Interviewer: The target is a pathogenicity island replication protein of the STY4526/YPO1902 family, from Thiothrix. The site is awkward: methionines, leucines and a tryptophan make it greasy, but serines, a histidine and charged side chains interrupt the grease. How can a small two-helix binder cover the nonpolar part without stranding the polar groups? Everything here about structure or binding is inferred by computation; none of it has been observed at the bench.
Target sequence: MSIIDDDVMSLEDMAQAMLSESQHAILANKPEPLREAVYRRVEASLRLSAHWHMKACYGSGIDPVIFERVLANEQRILNAHAAHQQMLTDLIKGGASFMVMRTVLGINKTTFNRLRKELEISESPSKCIDDALSVRIYRKWEALDRSISADVLLQLHEFSGISISAIWNLLQDWQQVSLKAENRRR
Starting binder: MTKEEILELIKEFRDSTSDKIDKLLEKLKNSSDSEEQMDILFDIFLVFLQGSIKFFKKLYKKSKE

This is the structural model for those sequences.
Amino acid sequence: MSIIDDDVMSLEDMAQAMLSESQHAILANKPEPLREAVYRRVEASLRLSAHWHMKACYGSGIDPVIFERVLANEQRILNAHAAHQQMLTDLIKGGASFMVMRTVLGINKTTFNRLRKELEISESPSKCIDDALSVRIYRKWEALDRSISADVLLQLHEFSGISISAIWNLLQDWQQVSLKAENRRR
Amino acid sequence: MTKEEILELIKEFRDSTSDKIDKLLEKLKNSSDSEEQMDILFDIFLVFLQGSIKFFKKLYKKSKE
Repeated sequence: MSIIDDDVMSLEDMAQAMLSESQHAILANKPEPLREAVYRRVEASLRLSAHWHMKACYGSGIDPVIFERVLANEQRILNAHAAHQQMLTDLIKGGASFMVMRTVLGINKTTFNRLRKELEISESPSKCIDDALSVRIYRKWEALDRSISADVLLQLHEFSGISISAIWNLLQDWQQVSLKAENRRR
Repeated sequence: MTKEEILELIKEFRDSTSDKIDKLLEKLKNSSDSEEQMDILFDIFLVFLQGSIKFFKKLYKKSKE
């Protein structure tokens, strides 16, 4: 139940009014994702405060256990988002193809092309893979439990200097060989 | 409550948070690191949350009058 009638002033209207004209001007000059993130933080604070006021303000105040849980959860969400964005950046800079990005992280072509443009990636670096380097990459992959994940691809890229798309192709080939060996023992 | 009364309380919110939010928005403007940007957004959330708690406390008190 709302303390304020929506006909008088909506929560969205209050959120807009909570920022000064100078603050709106600063945000108008920023990319939309950043501007929207700030507006979402204003709205989230209003919704949480209204909810807590309805449940806690009449003699007990705000429950500090719930308050700390909300803060921790918000921090966890923001930290996960930052880590995910850094992972996308690192993979693309390391030469991940759209196929790799789609398969490993599920991003669509539009998002992939936008990220490449923002990072000013025009060509993938290339480095030839000789047999000695291939063996070293394989041994490192075994040490990572032969998994194929964004983290593993990044570690192998950092270890070898080889593009992530080339590493992906190697791992696909090696995984197929391992599967065939396992099937013969069965 | 009237819209004018709500806007007066919103002005008090703006006045009490303005300095902190201005500093945080300037830090956000100058940041290019994703992790730093998310930390700044969390700080912005905390400032707004503290101010919003005070705002709704006053709003509820006046609505009972």

Interviewer: Begin on the binder's second helix. What does F48Q/L49Q do to binding?

Designer: It weakens binding, by prediction. In the start, Phe48 lies against the target's Leu19 and Val42, while Leu49 covers target Ser45, Leu48 and Phe67. The variant's modelled placement is unreliable, so its new contacts can't be read. A likely reason is that glutamine's polar amide is a poor match for these largely nonpolar neighbours. The edits come as a pair, so neither can be blamed alone, and the start remains the best design so far.

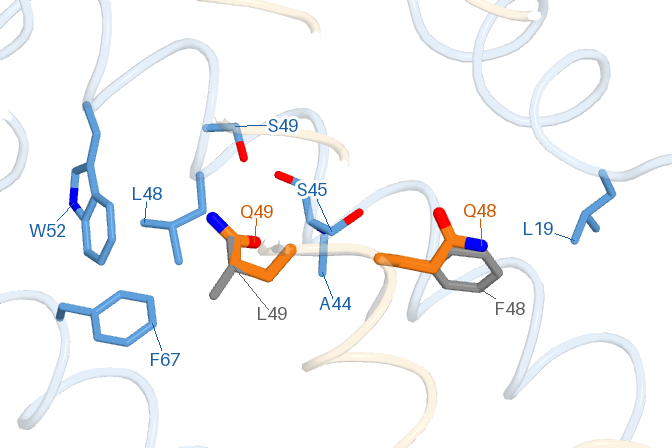
F48Q/L49Q laid onto the earlier design's pose, with old side chains gray, new ones orange and target residues, including Leu19, Ser45, Leu48 and Phe67, blue. These views use one predicted model apiece and draw its polar contacts as dashes; only those that persist from model to model count as bonds in the text.

Interviewer: How would binding shift if the binder took on K3R/K57N, one edit near the start of helix 1 and one late in helix 2?

Designer: It would probably not shift. Lys3 rests on target Met9; Arg3 does too, and adds a hydrogen bond to the backbone of target Val8. Lys57 only grazes target His53, whereas Asn57 hydrogen-bonds to it. Meanwhile the binder's Leu28 lets go of target Leu34. Perhaps the polar gains and that nonpolar loss cancel out. The edits aren't carried forward.

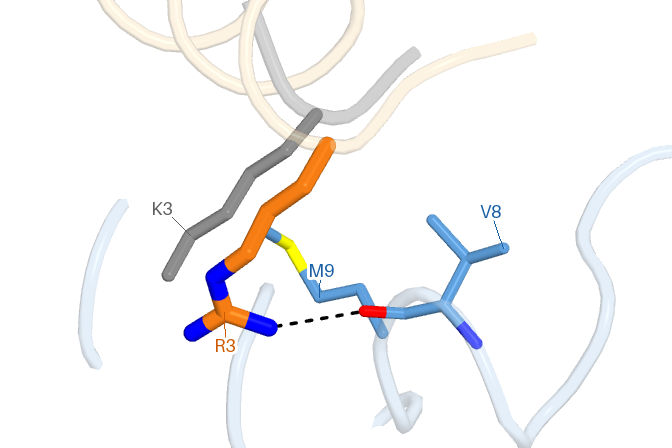
K3R beside the target's Val8 and Met9.

Interviewer: Frankly, is I10M/S34H/F55L bad news for binding?

Designer: Yes, predicted binding suffers, and the best design so far stays put. Ile10, on helix 1, nestles among target Met9, Met14, Ala17 and Met18. Phe55, on helix 2, covers Met14 and Met18 from the other side chain's neighbourhood, and Ser34 has only a glancing approach to target Ala82 and Gln85. The variant has no trustworthy pose. Leu55 offers less surface than phenylalanine to those methionines, which may contribute, but the trial can't separate the three edits.

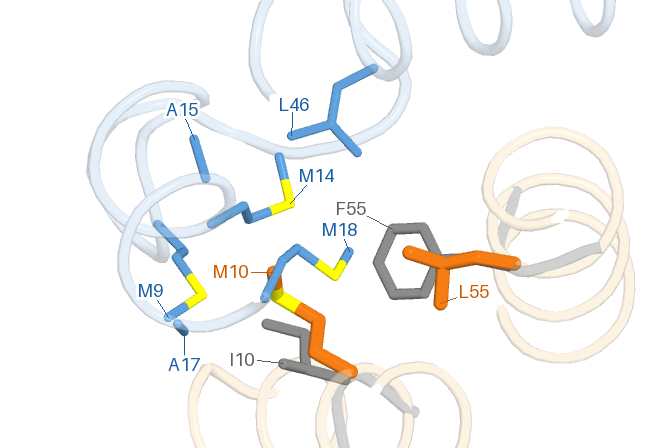
I10M and F55L laid onto the earlier design's pose, near target Met9, Met14, Ala17 and Met18.

Interviewer: Does R14Y/L25I/F48I disrupt the binder's association with the target?

Designer: Yes, the models expect association to be disrupted, so this trial is set aside. Arg14 hydrogen-bonds to the backbone of target Ala17 and lies along Met18 and Leu19. Leu25 touches target Gln23, and Phe48 covers Leu19 and Val42. Again the new pose is too uncertain to read. The contacts don't explain the loss: isoleucine is still nonpolar at both of its positions, and tyrosine can in principle both pack and hydrogen-bond.

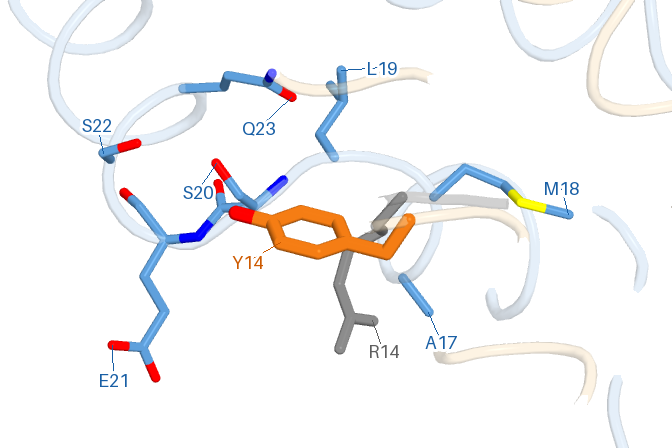
R14Y laid onto the earlier design's pose, near target Ala17, Met18 and Leu19.

Interviewer: Would the S52Q/I53L variant, changed in the middle of helix 2, bind better or worse than the best design so far?

Designer: Better, according to the predictions, and it becomes the best design so far. Ser52 already hydrogen-bonds to target Ser45 and touches Leu46. Gln52 keeps both contacts, reaches Met18, and adds a hydrogen bond to the backbone of Leu46. Next door, Ile53's backbone hydrogen bond to target Ser49 gives way to Leu53 packing against that serine. Glutamine's longer polar side chain plausibly helps, though Leu53 arrives with it and may share the credit.

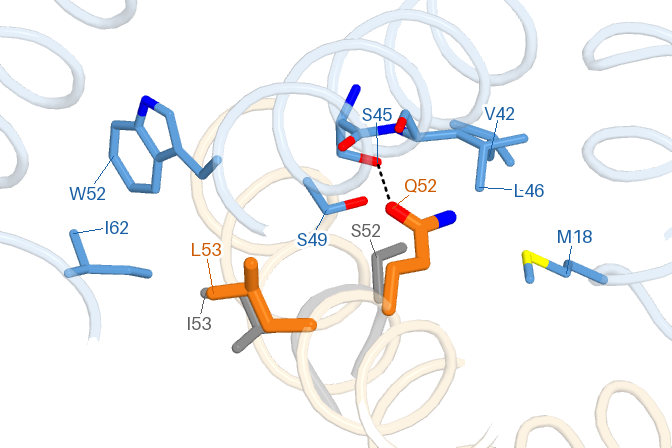
S52Q and I53L beside target Met18, Ser45, Leu46 and Ser49.

Interviewer: Will the target be bound less tightly after F56W, one turn further along?

Designer: No, more tightly, the models suggest. Phe56 sits over target Leu46, Ser49, Ala50 and His53. Trp56 keeps all of these, spreads to Ile3, Ile4, Leu11 and Met14, and hydrogen-bonds to Ser49. Gln52 also gains a hydrogen bond to the backbone of target Val42, while the binder's Leu46 leaves target Leu71. The probable reason is that tryptophan is larger than phenylalanine and can hydrogen-bond through its side chain. As the only edit in the trial, F56W earns the predicted gain itself, and it is carried forward.

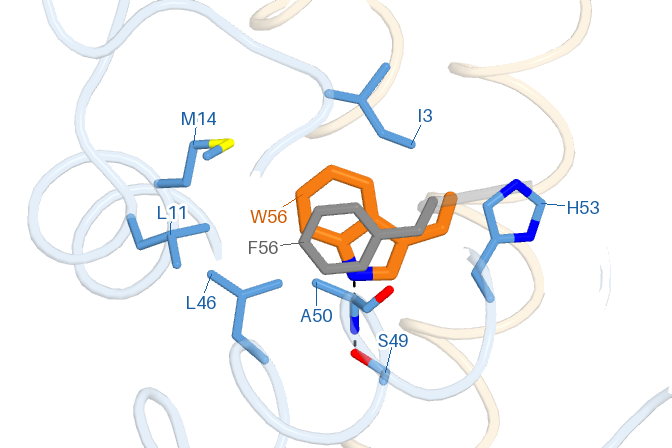
F56W beside target Met14, Leu46, Ser49 and His53.

Interviewer: What does F42H/Y60H do to binding?

Designer: It strengthens binding, on the computed evidence, and both edits stay. Tyr60, near the end of helix 2, lies against target His53 and Cys57. His60 keeps that packing and hydrogen-bonds to His53 and Tyr58. Phe42, by contrast, gives up target Leu71 and Glu74, and His42 merely skims Arg41; the binder's Phe45 also loses Glu74. The polar ring at 60 is the likelier source of the gain, since it can pack and hydrogen-bond at once, but the trial doesn't isolate it.

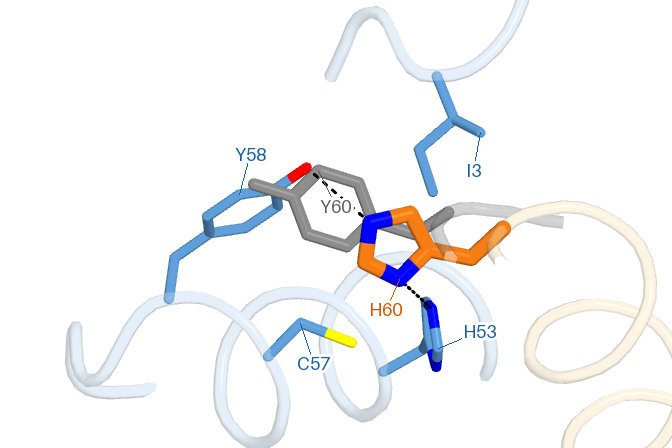
Y60H beside target His53, Cys57 and Tyr58.

Interviewer: How would binding to the target shift with L49E/L53Y?

Designer: It would likely weaken, so the best design so far is unchanged. Leu49 covers target Ser45, Leu48 and Ser49; Glu49 has only fleeting contact there. Leu53 touches Ser49 and Trp52, while Tyr53 moves to Trp52 and His53. Some neighbours gain: Phe45 meets target Leu48, Phe55 meets Leu46, and Trp56 hydrogen-bonds to the backbone of Leu46. Those gains evidently don't compensate. A negative charge beside nonpolar Leu48 is a plausible cause, though Tyr53 may matter too.

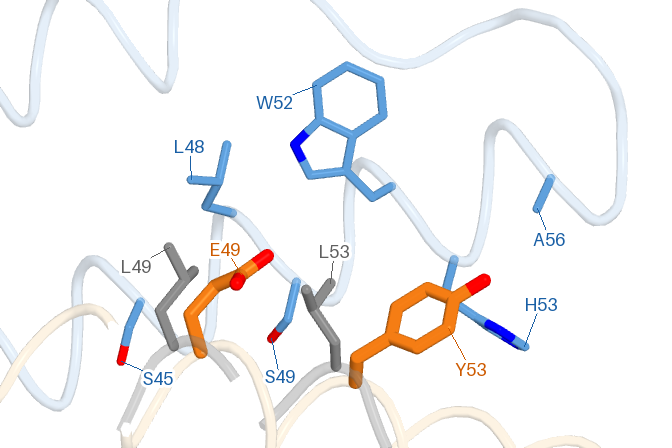
L49E and L53Y beside target Ser45, Leu48, Ser49, Trp52 and His53.

Interviewer: Back to helix 1. Is R14K/I21M bad news?

Designer: Yes, binding is predicted to suffer, and neither edit is kept. Yet the visible changes are small. Lys14 retains the hydrogen bond to the backbone of target Ala17 and the packing on Met18 and Leu19, losing only Ser20. Met21 touches target Gln23 just as Ile21 does. Elsewhere, Phe48 picks up Met18 and Gln52 drops its hydrogen bond to the backbone of Val42. These contacts don't account for the result convincingly.

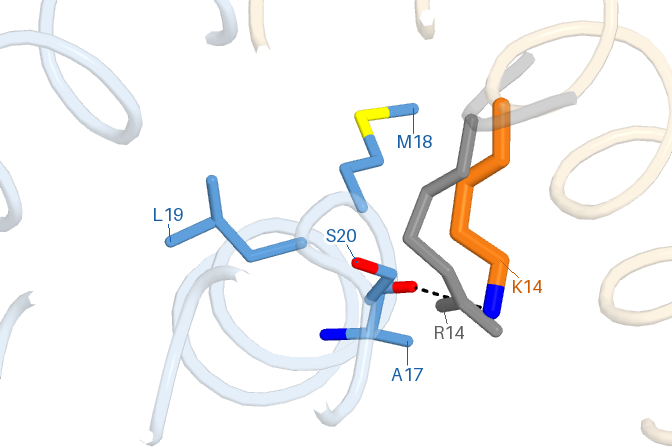
R14K beside target Ala17, Met18, Leu19 and Ser20.

Interviewer: Does F13D/F48W/Q52I disrupt the association?

Designer: Yes, and severely, in the prediction; the best design so far stands. Phe13 rests on target Met18, and Phe48 covers Leu19 and Val42. Gln52 packs against Met18, Ser45 and Leu46, with hydrogen bonds to Ser45 and to the backbones of Val42 and Leu46. The variant's pose can't be trusted. The likely trouble is mismatched polarity: Asp13 brings a charge to a methionine, and the side chain of Ile52 can't hydrogen-bond. How much Trp48 adds is unknown.

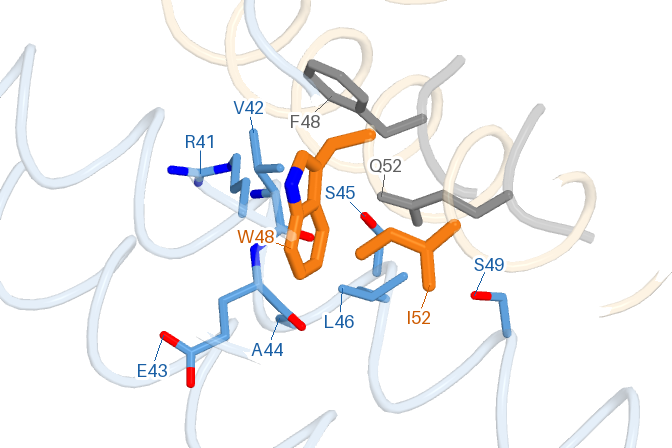
F48W and Q52I laid onto the earlier design's pose, near target Val42, Ser45 and Leu46.

Interviewer: Would the R14N/K20E variant bind better or worse than the best design so far?

Designer: Neither; the two are predicted to be about the same, so nothing is carried forward. Asn14 still hydrogen-bonds to the backbone of target Ala17 and touches Met18, but gives up Leu19 and Ser20. Phe48 gains Met18. Position 20 has no lasting contact with the target as lysine or as glutamate. The surviving hydrogen bond may be what holds binding steady, with one caution: R14K keeps it too, and fares worse alongside I21M.

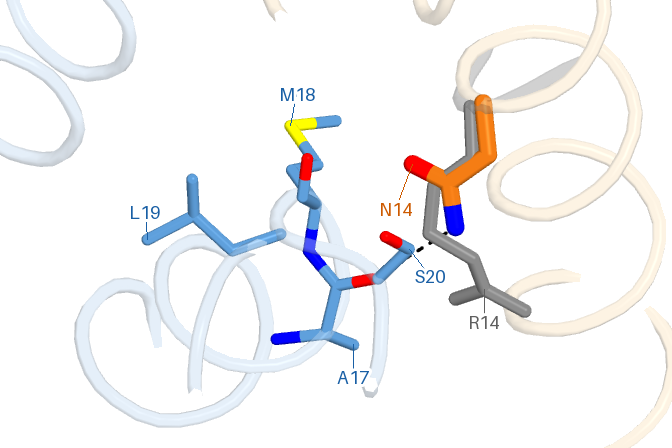
R14N beside target Ala17, Met18, Leu19 and Ser20.

Interviewer: Will the target be bound less tightly after E26D/F48L/K57D?

Designer: No, more tightly, the prediction says, and this is now the best design so far. The contacts don't explain why. Leu48 keeps target Val42 but leaves Leu19. Asp57 has little more than a brush with His53, which Lys57 packs against. Position 26 has no steady target contact before or after. Met38 also loses target Leu78, and Gln52 loses Met18 and the backbone of Val42. All that can be said is that leucine is acceptable at 48 in this company.

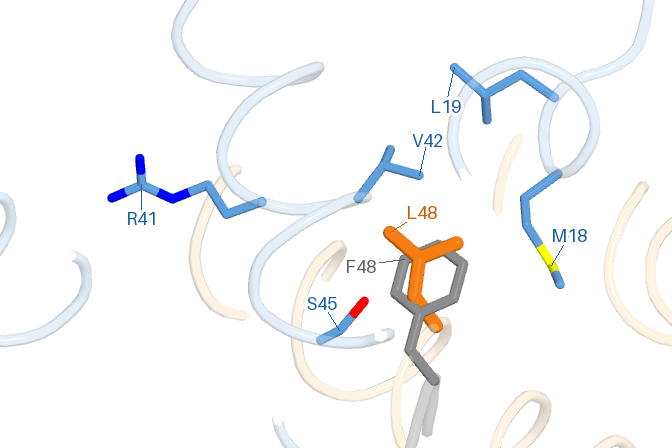
F48L beside target Met18, Leu19 and Val42.

Interviewer: What does I6T/K29S, both on helix 1, do to binding?

Designer: It strengthens binding, as modelled, and replaces the best design so far. Thr6 keeps target Met9 but gives up Ile4. Lys29 packs against target Lys30 and makes a backbone hydrogen bond to it; Ser29 hydrogen-bonds to it instead. Lys3 gains Met9, while Leu25 loses target Leu27, Leu28 loses Leu34 and Trp56 loses Ile3. One plausible benefit is that two positively charged lysines no longer face each other, though the role of Thr6 can't be separated out.

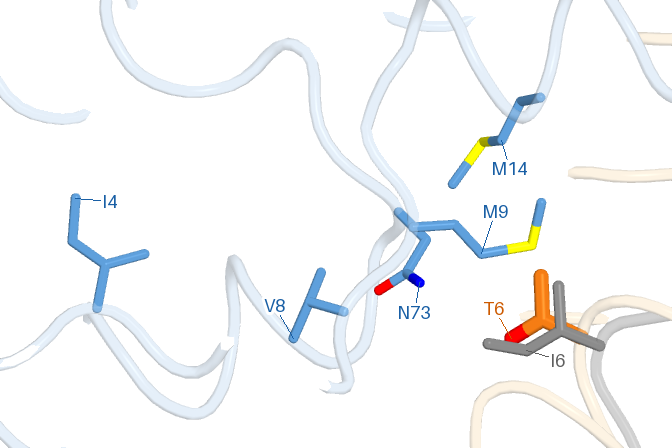
I6T beside target Ile4 and Met9.

Interviewer: How would binding shift with Q52S/S63A?

Designer: It would probably weaken a great deal, so Gln52 stays. Gln52 hydrogen-bonds to target Ser45 and to the backbone of Leu46, and packs against both residues. Ser52 keeps only the packing on Leu46. Phe55 gains Leu46, Trp56 a hydrogen bond to that residue's backbone, and His60 one to His53, yet the prediction still falls. Serine is probably too short to replace what glutamine does. Position 63 has no steady target contact in either form, though its edit isn't tested alone.

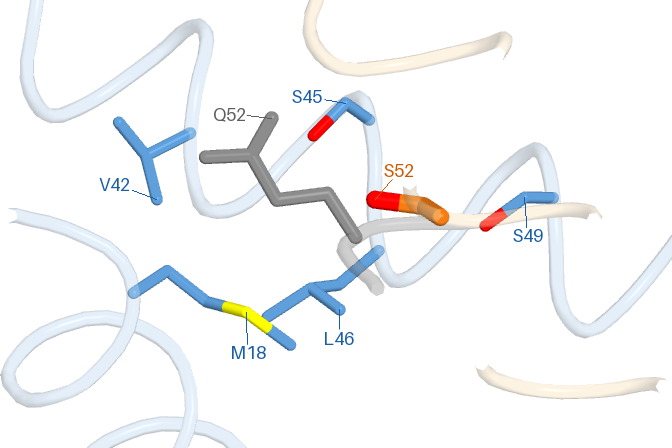
Q52S beside target Met18, Ser45 and Leu46.

Interviewer: And I21Q/L28Q, is that bad news for binding?

Designer: Yes, very bad by prediction, and the best design so far is kept. Leu28 packs against target Lys30; Gln28 has no steady partner. Position 21 has only slight contact with target Gln23 either way. Gln37 also loses Leu34, and Leu41 loses Ala37 and Val38, outweighing new contacts from Thr6 to Met14, Leu49 to Trp52 and Phe55 to Leu46. Swapping nonpolar side chains for polar amides probably costs packing, but which edit does more harm is unclear.

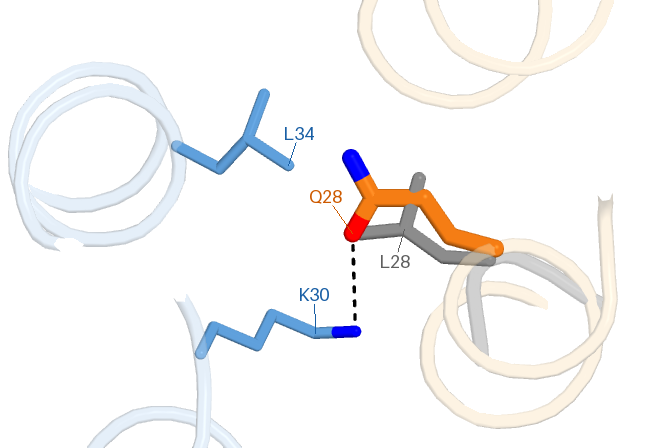
L28Q beside target Lys30 and Leu34, with the old binder laid onto the new pose.

Interviewer: So which design finishes on top?

Designer: The one made by I6T/K29S, which also carries S52Q/I53L, F56W, F42H/Y60H and E26D/F48L/K57D. It is predicted to bind far better than the start.
Final binder: MTKEETLELIKEFRDSTSDKIDKLLDKLSNSSDSEEQMDILHDIFLVLLQGQLKFWDKLHKKSKE

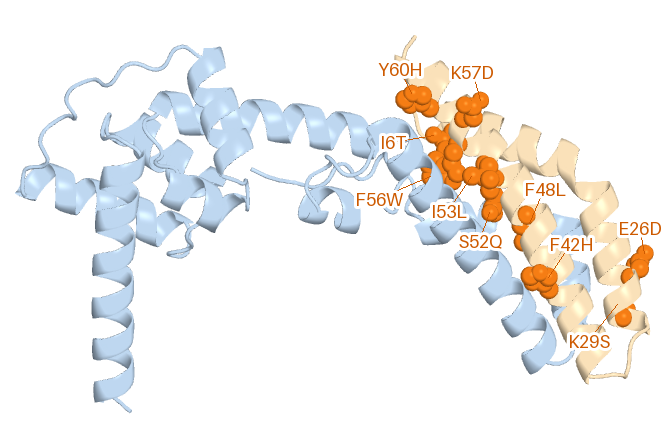
The whole final complex, with the target pale blue, the binder pale orange and the side chains that differ from the start shown as orange spheres.

Interviewer: What, then, does this target want from a binder?

Designer: The predictions favor a mostly nonpolar face with polar side chains at chosen points. The clearest lesson is at binder position 56, where a large aromatic that can also hydrogen-bond, tryptophan, suits the pocket around target Leu46, Ser49 and His53. Position 52 favors a long, polar, uncharged side chain: glutamine reaches target Ser45 and the backbone of Leu46, and trials that replace it with serine or isoleucine fall far behind, though other edits accompany them. Histidine looks good at 60, beside His53 and Cys57.

Position 49 should stay nonpolar, since trials with glutamine or glutamate there both lose ground. Position 48 is subtler: leucine appears in a winning combination, while glutamine, isoleucine and tryptophan appear in losing ones, so being nonpolar isn't enough to guarantee success. Ile10, Phe13 and Phe55 are best left to cover the target's methionines, and Leu28 is best left nonpolar, though each was only changed in company. At 14, a hydrogen bond to the backbone of Ala17 seems useful but doesn't settle the outcome.

At the rim, small polar residues at 6 and 29 are compatible with improvement. What to avoid is a charge or an amide pushed into the greasy surface, or a side chain at 52 that can't reach its polar partners.